The starting design was a nanobody directed at a bacterial DUF4242 domain-containing protein.

Starting design: EVQLVESGGGLVQPGRSLTLSCAASGFTVSDYTVGWYRQAPGKQRELVAAIFVSVTFYADSVKGRFTISRDNAKNSIYLQMNSLRPEDTALYYCAADESGIGSKTYWGQGTQVTVSS

Target: MPRFIIERNIPQAGDWSDEEADDVTAKSEEVLANLPDVQWQLSYVVDDKLYCVYDAPDAESVNEHARRGGFPADKVSEVRRIIDPTSGGR

Computed backbone of the complex, before any changes:
């Protein structure tokens, strides 16, 4: 299944309280309950941006999650390859 | 068709309060990131307050004085502005960011707030 990285510009995201982060999480899970082909892996929350990682059949499926959830999707990139410190030493 | 109509601006004395309203049509306010921007003469438009999902944002210059709210039943957004200062004088815009890829920002025409003694 293709993997996508979604950048979302959200002011002050890095300053969220635990409750605010939980509320955003709950909204995403509510939307995902009706999109079985879209699998949320994780999100990195930085100062004013989220980097979200999803497995989905296509970018339109990612877009549908964003539309239903009210999430910005400022840039969507399909992952072409993953590398880590072990890639060169197979 | 998306429309945003602001109201509630006016001339007020420093220290007083105003409530701005924004009536939205053509979309549901809870499905968008919604907010208020302002632009003073000769300055760039700046974000004042916004609602993303259930999370609110405020510019540092208005924290503790301004409160944004959303009324889903009326499909409307409000900005309660307390303890107004001359520096708050600006044209205030309601804005809504369409969600998803290729989204755009919809703007109202603006409502003038003037704070002077």
């Amino acid at each position: 299944m293709p993997r996508f990285i979604i950048e979302r510009n959200i002011p002050q995201a890095g300053d969220w309280s635990d409750e605010e982060a939980d509320d955003v999480t709950a909204k995403s899970e509510e939307v995902l309950a009706n999109l079985p082909d879209v699998q949320w892996q994780l999100s990195y929350v930085v100062d004013d941006k989220l980097y979200c990682v999803y497995d989905a059949p296509d970018a339109e499926s990612v877009n549908e999650h964003a539309r239903r959830g009210g999430f910005p999707a400022d840039k969507v990139s399909e992952v072409r390859r993953i590398i880590d410190p072990t890639s060169g030493g197979r | 068709e998306v429309q945003l109509v602001e109201s509630g601006g006016g001339l007020v004395q420093p220290g007083r309060s105003l409530t701005l309203s924004c009536a939205a049509s053509g979309f549901t306010v809870s499905d968008y990131t919604v907010g208020w921007y302002r632009q003073a003469p000769g300055k760039q438009r700046e974000l004042v307050a916004a609602i993303f999902v259930s999370v609110t944002f405020y510019a540092d210059s208005v924290k503790g004085r301004f409160t944004i709210s959303r009324d889903n039943a009326k499909n409307s957004i409000y900005l309660q502005m307390n303890s107004l200062r001359p520096e708050d004088t600006a044209l205030y815009y309601c804005a809504a960011d369409e969600s998803g890829i290729g989204s755009k920002t919809y703007w109202g025409q603006g409502t003038q707030v003037t704070v002077s003694s």

All structures described here, like every gain, loss and tie, were computational estimates rather than measurements. Residues are numbered sequentially along each chain, not by an antibody scheme.

The binder sat on the target mainly through two loops. In CDR2, F52 lay against a hydrophobic patch formed by target I10, W16, V24, F71 and P72, while its neighbours reached the helix bearing target E20, D23 and K27 and the loop bearing P11 and Q12. In CDR3, S99, G100 and I101 ran past target G70 and F71 to N63 and V76. Framework residue L47 rested on target P11.

## Design 1: Y58S

The Y58S change was predicted to be neutral for binding. This CDR2 residue hydrogen-bonded to target Q12 through its backbone, which serine did too, so the aromatic ring seemed dispensable. The starting design remained the incumbent, the best design so far and the parent of the next.

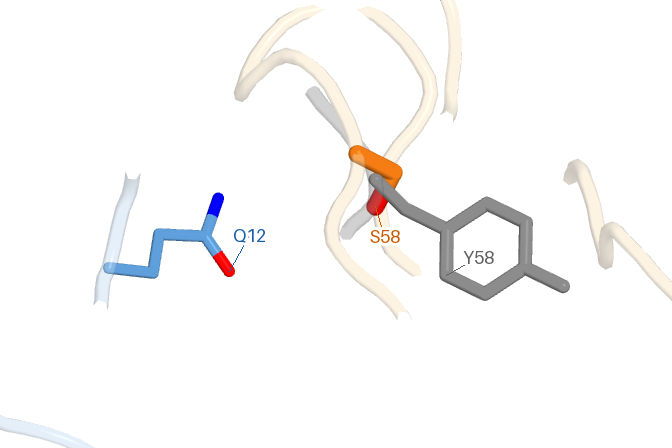
Y58S beside target Q12, with the old side chain in gray, the new one in orange and target residues in blue. Throughout, dashed lines are the polar contacts of just the one model drawn; the description keeps to bonds found in a majority of the models.

## Design 2: F52W

With F52W, the binder ranked alongside the incumbent in predicted binding. Tryptophan covered the same hydrophobic patch and added a hydrogen bond to the backbone of target G70. Other contacts formed nearby, but binder G100 lost its backbone bond to target F71, so gains and losses may have cancelled. F52 stayed.

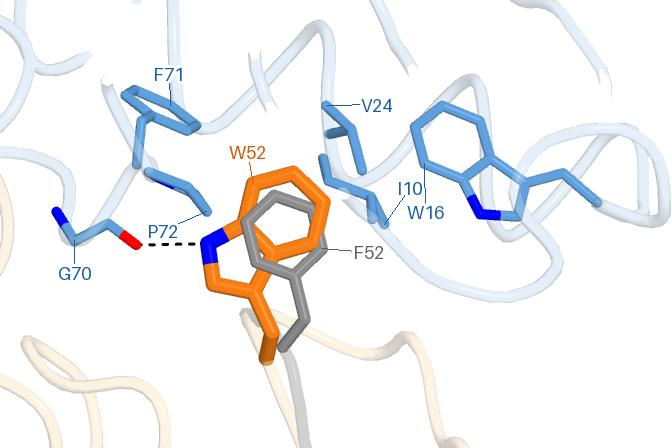
F52W among target I10, W16, V24, G70, F71 and P72.

## Design 3: G100V

The model estimated that G100V diminished binding. In CDR3, glycine had made a backbone-to-backbone hydrogen bond with target F71. A branched side chain might hinder so close an approach, although the variant gave no reliable structure in which to check this. The mutation was dropped.

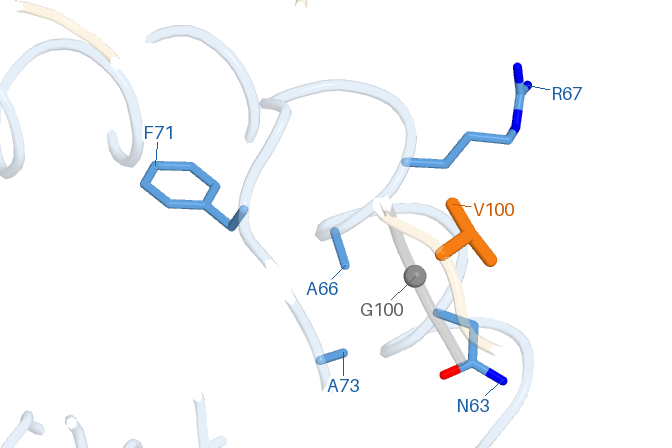
G100V near target N63, A66, R67, F71 and A73.

## Design 4: D31P

Predicted binding after D31P was on par with that of the incumbent. This CDR1 aspartate only grazed target G70, and proline was similarly peripheral beside R68, G69 and G70. With little contact at stake, removing the charge apparently cost little. D31 was retained.

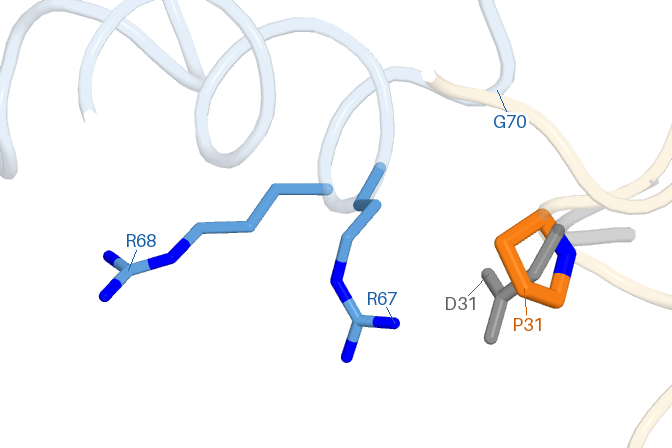
D31P near target R67, R68 and G70.

## Design 5: I101T

In the I101T variant, the computed strength of the interaction was preserved. Isoleucine had lain against target N63 and V76, with a backbone hydrogen bond to N63. The smaller, more polar threonine could not be placed with confidence, so contacts did not explain the tie. The incumbent stood.

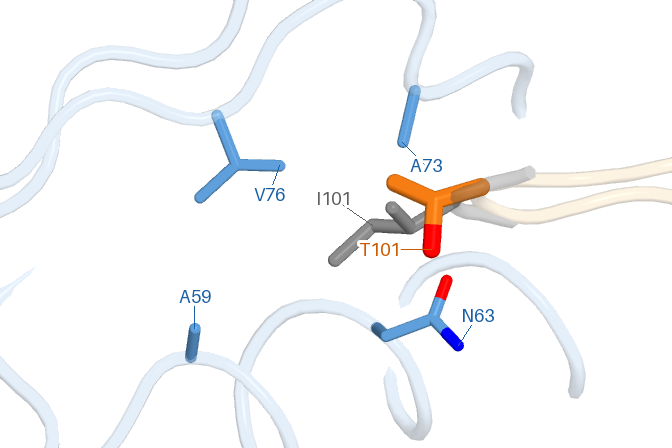
I101T with target A59, N63, A73 and V76.

## Design 6: S99G

The S99G change was predicted to help binding. Serine had rested on target G70, whereas glycine merely brushed A66, R67, G70 and F71. The new contacts appeared elsewhere: binder D31 formed a salt bridge with target K27 and a backbone hydrogen bond with G70. Binder V53 also shifted from target F71 to D23, and binder F52 left target W16. Removing the serine side chain may have let the loops settle differently. This design became the incumbent.

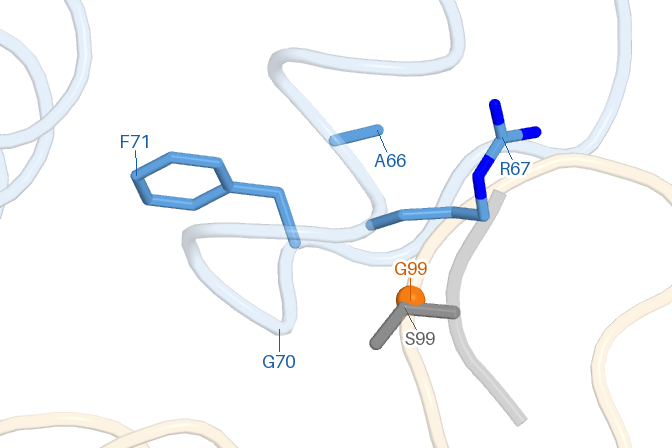
S99G beside target A66, R67, G70 and F71.

## Design 7: G99F

With G99F, the binder ranked far below the incumbent in predicted binding. No dependable pose emerged, but a large ring plausibly fitted poorly where glycine had skimmed the target around A66 and G70. G99 was kept.

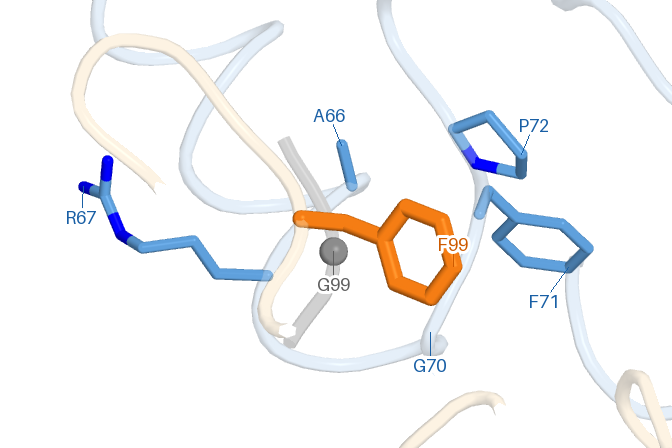
G99F with target A66, R67, G70, F71 and P72.

## Design 8: G100I

By the model's estimate, G100I greatly diminished binding. As with valine, the structure was uncertain, leaving the fate of the backbone bond to target F71 unknown. Both substitutes branch close to the main chain, which suggested that this position needed glycine's small size or its backbone freedom. The incumbent was unchanged.

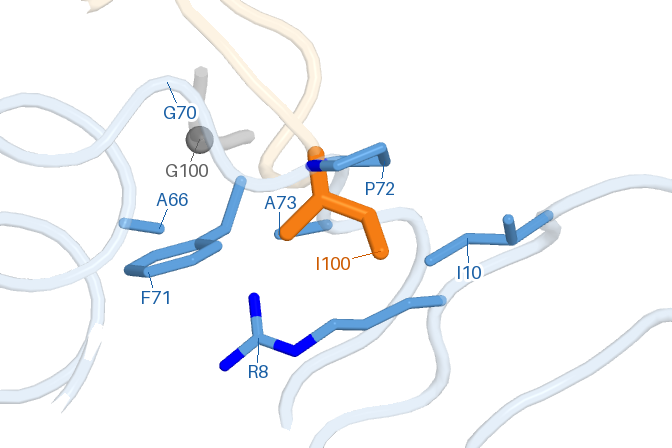
G100I laid onto the earlier design's pose, with target R8, I10, A66, G70, F71, P72 and A73.

## Design 9: F52V

Computed binding after F52V matched that of the incumbent. Phenylalanine had been touching target V24, F71 and P72, while valine met I10 and P72. Binder V53 moved onto target F71 and binder E98 onto target R67, perhaps making up for lost contacts with target D23. The patch thus accepted hydrophobic residues of quite different sizes, and F52 remained.

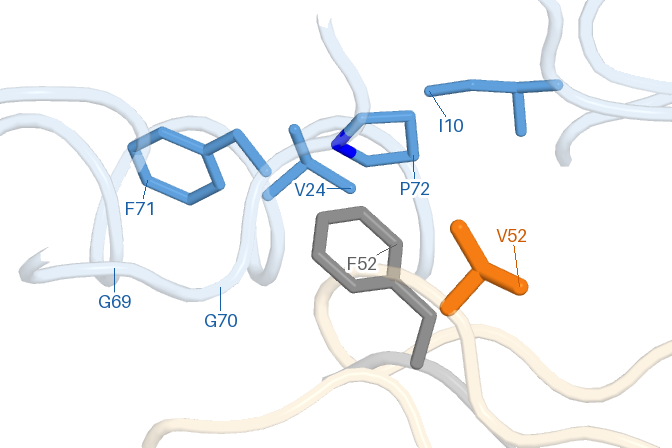
F52V among target I10, V24, G69, G70, F71 and P72.

## Design 10: D31T

In the D31T variant, the modelled interaction was weakened. Threonine lost both the salt bridge to target K27 and the backbone bond to G70, keeping only glancing contact with G69 and G70. Proline had been tolerated here, but before S99G, when aspartate made neither bond. The value of the charge therefore probably depended on the rest of the binder. D31 stayed.

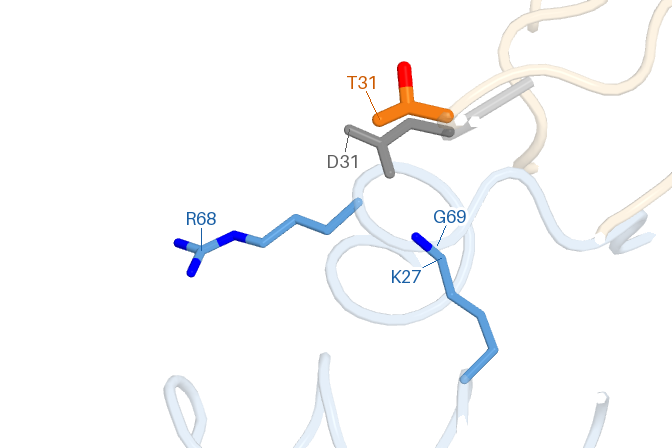
D31T near target K27, R68 and G69.

## Design 11: F57I

The F57I change helped predicted binding. In CDR2, phenylalanine had covered target P11 and Q12, whereas isoleucine engaged only P11. A compact aliphatic group may suit the proline ring, but the contacts alone did not explain the gain. F57I was carried forward with S99G.

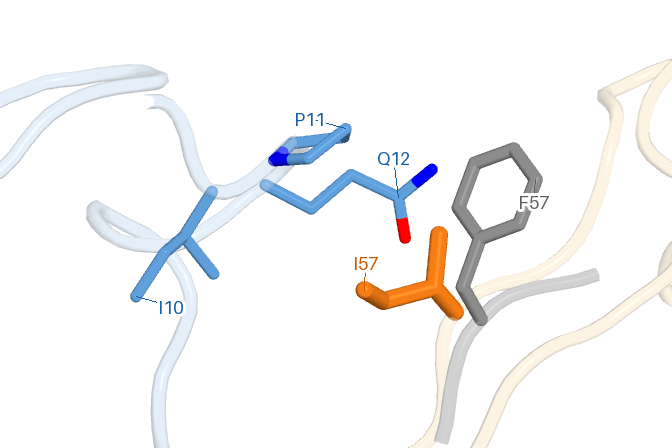
F57I beside target I10, P11 and Q12.

## Design 12: S54N

With S54N, the binder was expected to bind about as well as the incumbent. Both residues lay against target D23 and hydrogen-bonded to it. A hydroxyl and an amide can each donate to a carboxylate, which probably made them interchangeable. S54 was retained.

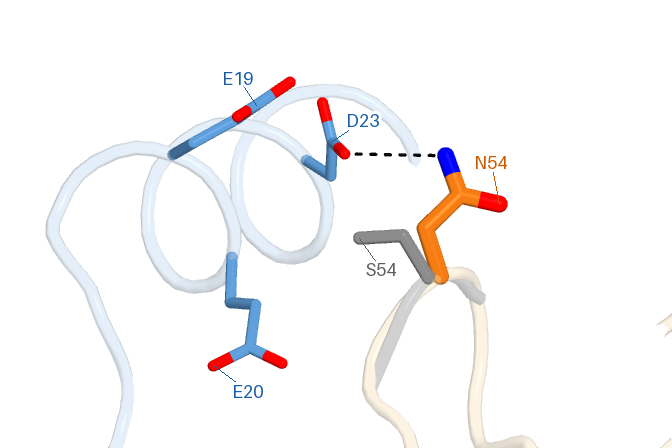
S54N with target E19, E20 and D23.

## Design 13: V55I

The model estimated that V55I left binding essentially unchanged. The longer side chain kept target W16 and E20 and also reached V24, while binder S30 gained a backbone bond to target K27. However, binder F52 lost target V24, and binder Y58 lost its bond to target Q12. This looked like an even trade, and V55 stayed.

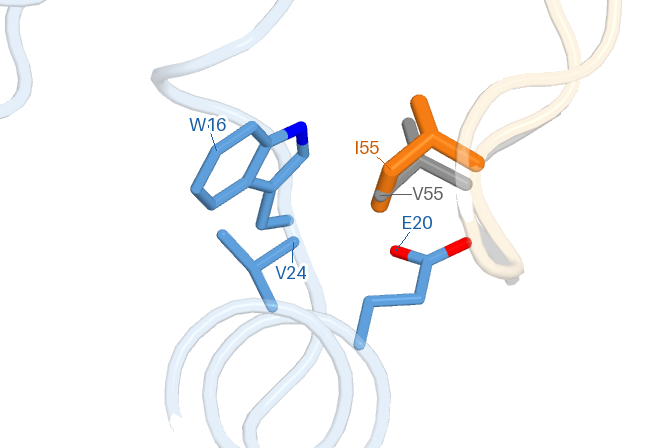
V55I against target W16, E20 and V24.

## Design 14: G99Y

Predicted binding after G99Y was worse than that of the incumbent. Tyrosine pressed against target A66, G70, F71 and P72, making fuller contact than glycine had. Yet binder G100 lost its backbone bond to target F71, and binder I101 came away from target A73 and D74. The ring seemed to gain its contacts by displacing the rest of the loop, and the mutation was discarded.

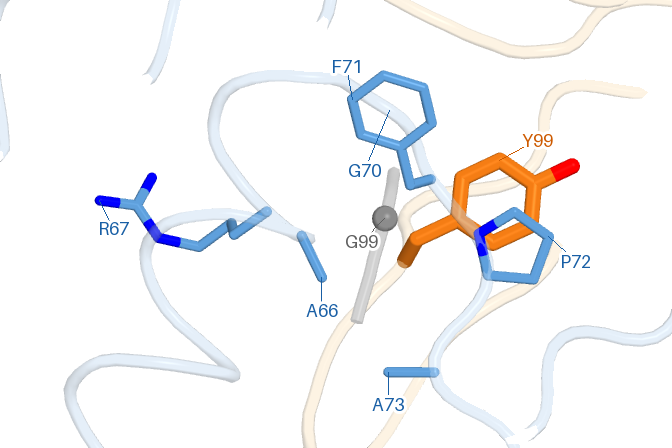
G99Y among target A66, R67, G70, F71, P72 and A73.

## Design 15: I101L

In the I101L variant, predicted affinity was preserved. Leucine kept the backbone bond to target N63 and covered the same surface, comprising N63 and the stretch from A73 to V76. The position of the side-chain branch apparently mattered little, and I101 remained.

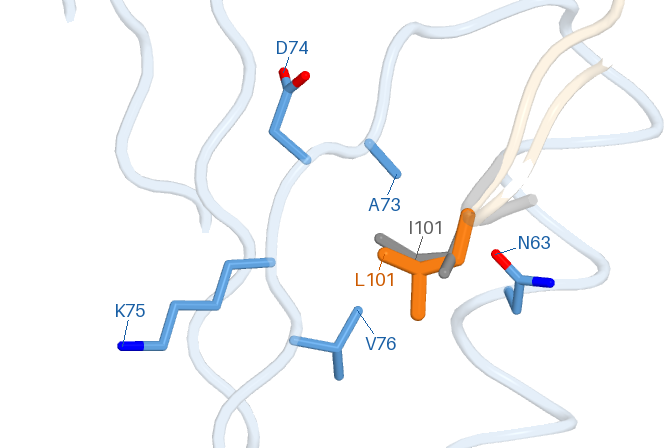
I101L with target N63, A73, D74, K75 and V76.

## Design 16: T56L

The T56L change was computed to help binding. Both side chains at this CDR2 position scarcely reached target Q12 and E20, and binder I101 lost contact with target D74 and K75. The contacts offered no explanation, though an effect on the loop's own conformation was possible. T56L joined the incumbent.

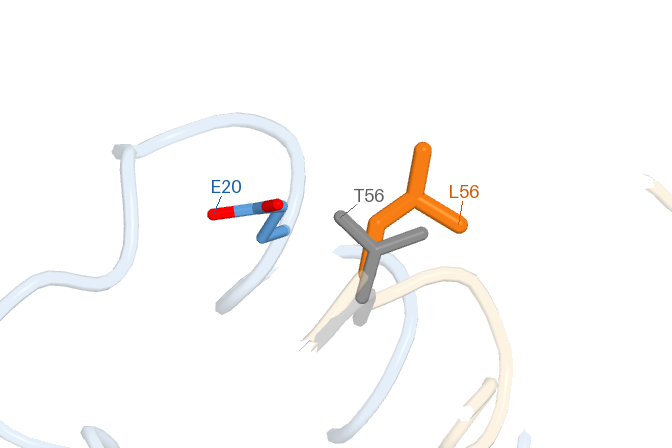
T56L near target E20.

## Design 17: G99P

With G99P, the binder ranked above the incumbent in predicted binding. Proline nestled against target R67, G70 and F71, which glycine had only brushed, and unlike tyrosine it spared the backbone bond of binder G100. Binder L47, V53 and I57 gained contact with target P11, F71 and Q12, respectively. The losses included the salt bridge from binder D31 and a hydrogen bond from binder T33 to target G70. Proline's compact ring may have filled the available space and steadied CDR3. The mutation was kept.

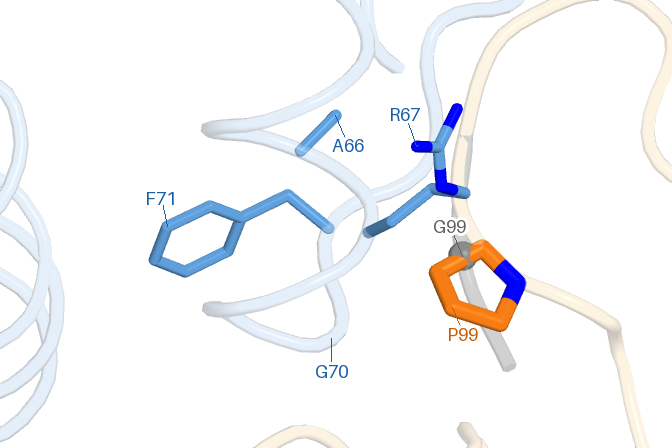
G99P beside target A66, R67, G70 and F71.

## The final design and the target's preferences

Design 17 was the best overall and ranked far above the start in predicted binding, with a confidently modelled interface. It differed from the start by T56L, F57I and S99P, the last reached by way of glycine.

Final design: EVQLVESGGGLVQPGRSLTLSCAASGFTVSDYTVGWYRQAPGKQRELVAAIFVSVLIYADSVKGRFTISRDNAKNSIYLQMNSLRPEDTALYYCAADEPGIGSKTYWGQGTQVTVSS

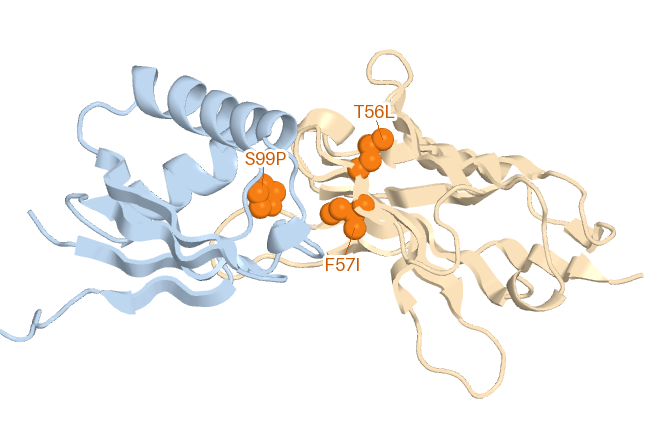
The whole final complex, with the target in pale blue, the binder in pale orange and the side chains that differ from the start as orange spheres.

The predictions favored an interface carried by CDR2 and CDR3. In CDR2, that meant a hydrophobic residue at 52 for the patch around target I10 and F71, a hydrogen-bond donor at 54 for target D23, and an aliphatic residue at 55 beside target W16. Leucine was preferred to threonine at 56 and isoleucine to phenylalanine at 57, while 58 made its bond through the backbone with either side chain tried.

In CDR3, the predictions favored proline at 99, with glycine next, and glycine at 100 for the backbone bond to target F71. Isoleucine and leucine served equally at 101, where threonine also tied but with an uncertain pose. The changes to avoid were aromatic rings at 99, branched side chains at 100, and loss of the aspartate at 31 in designs where it paired with target K27.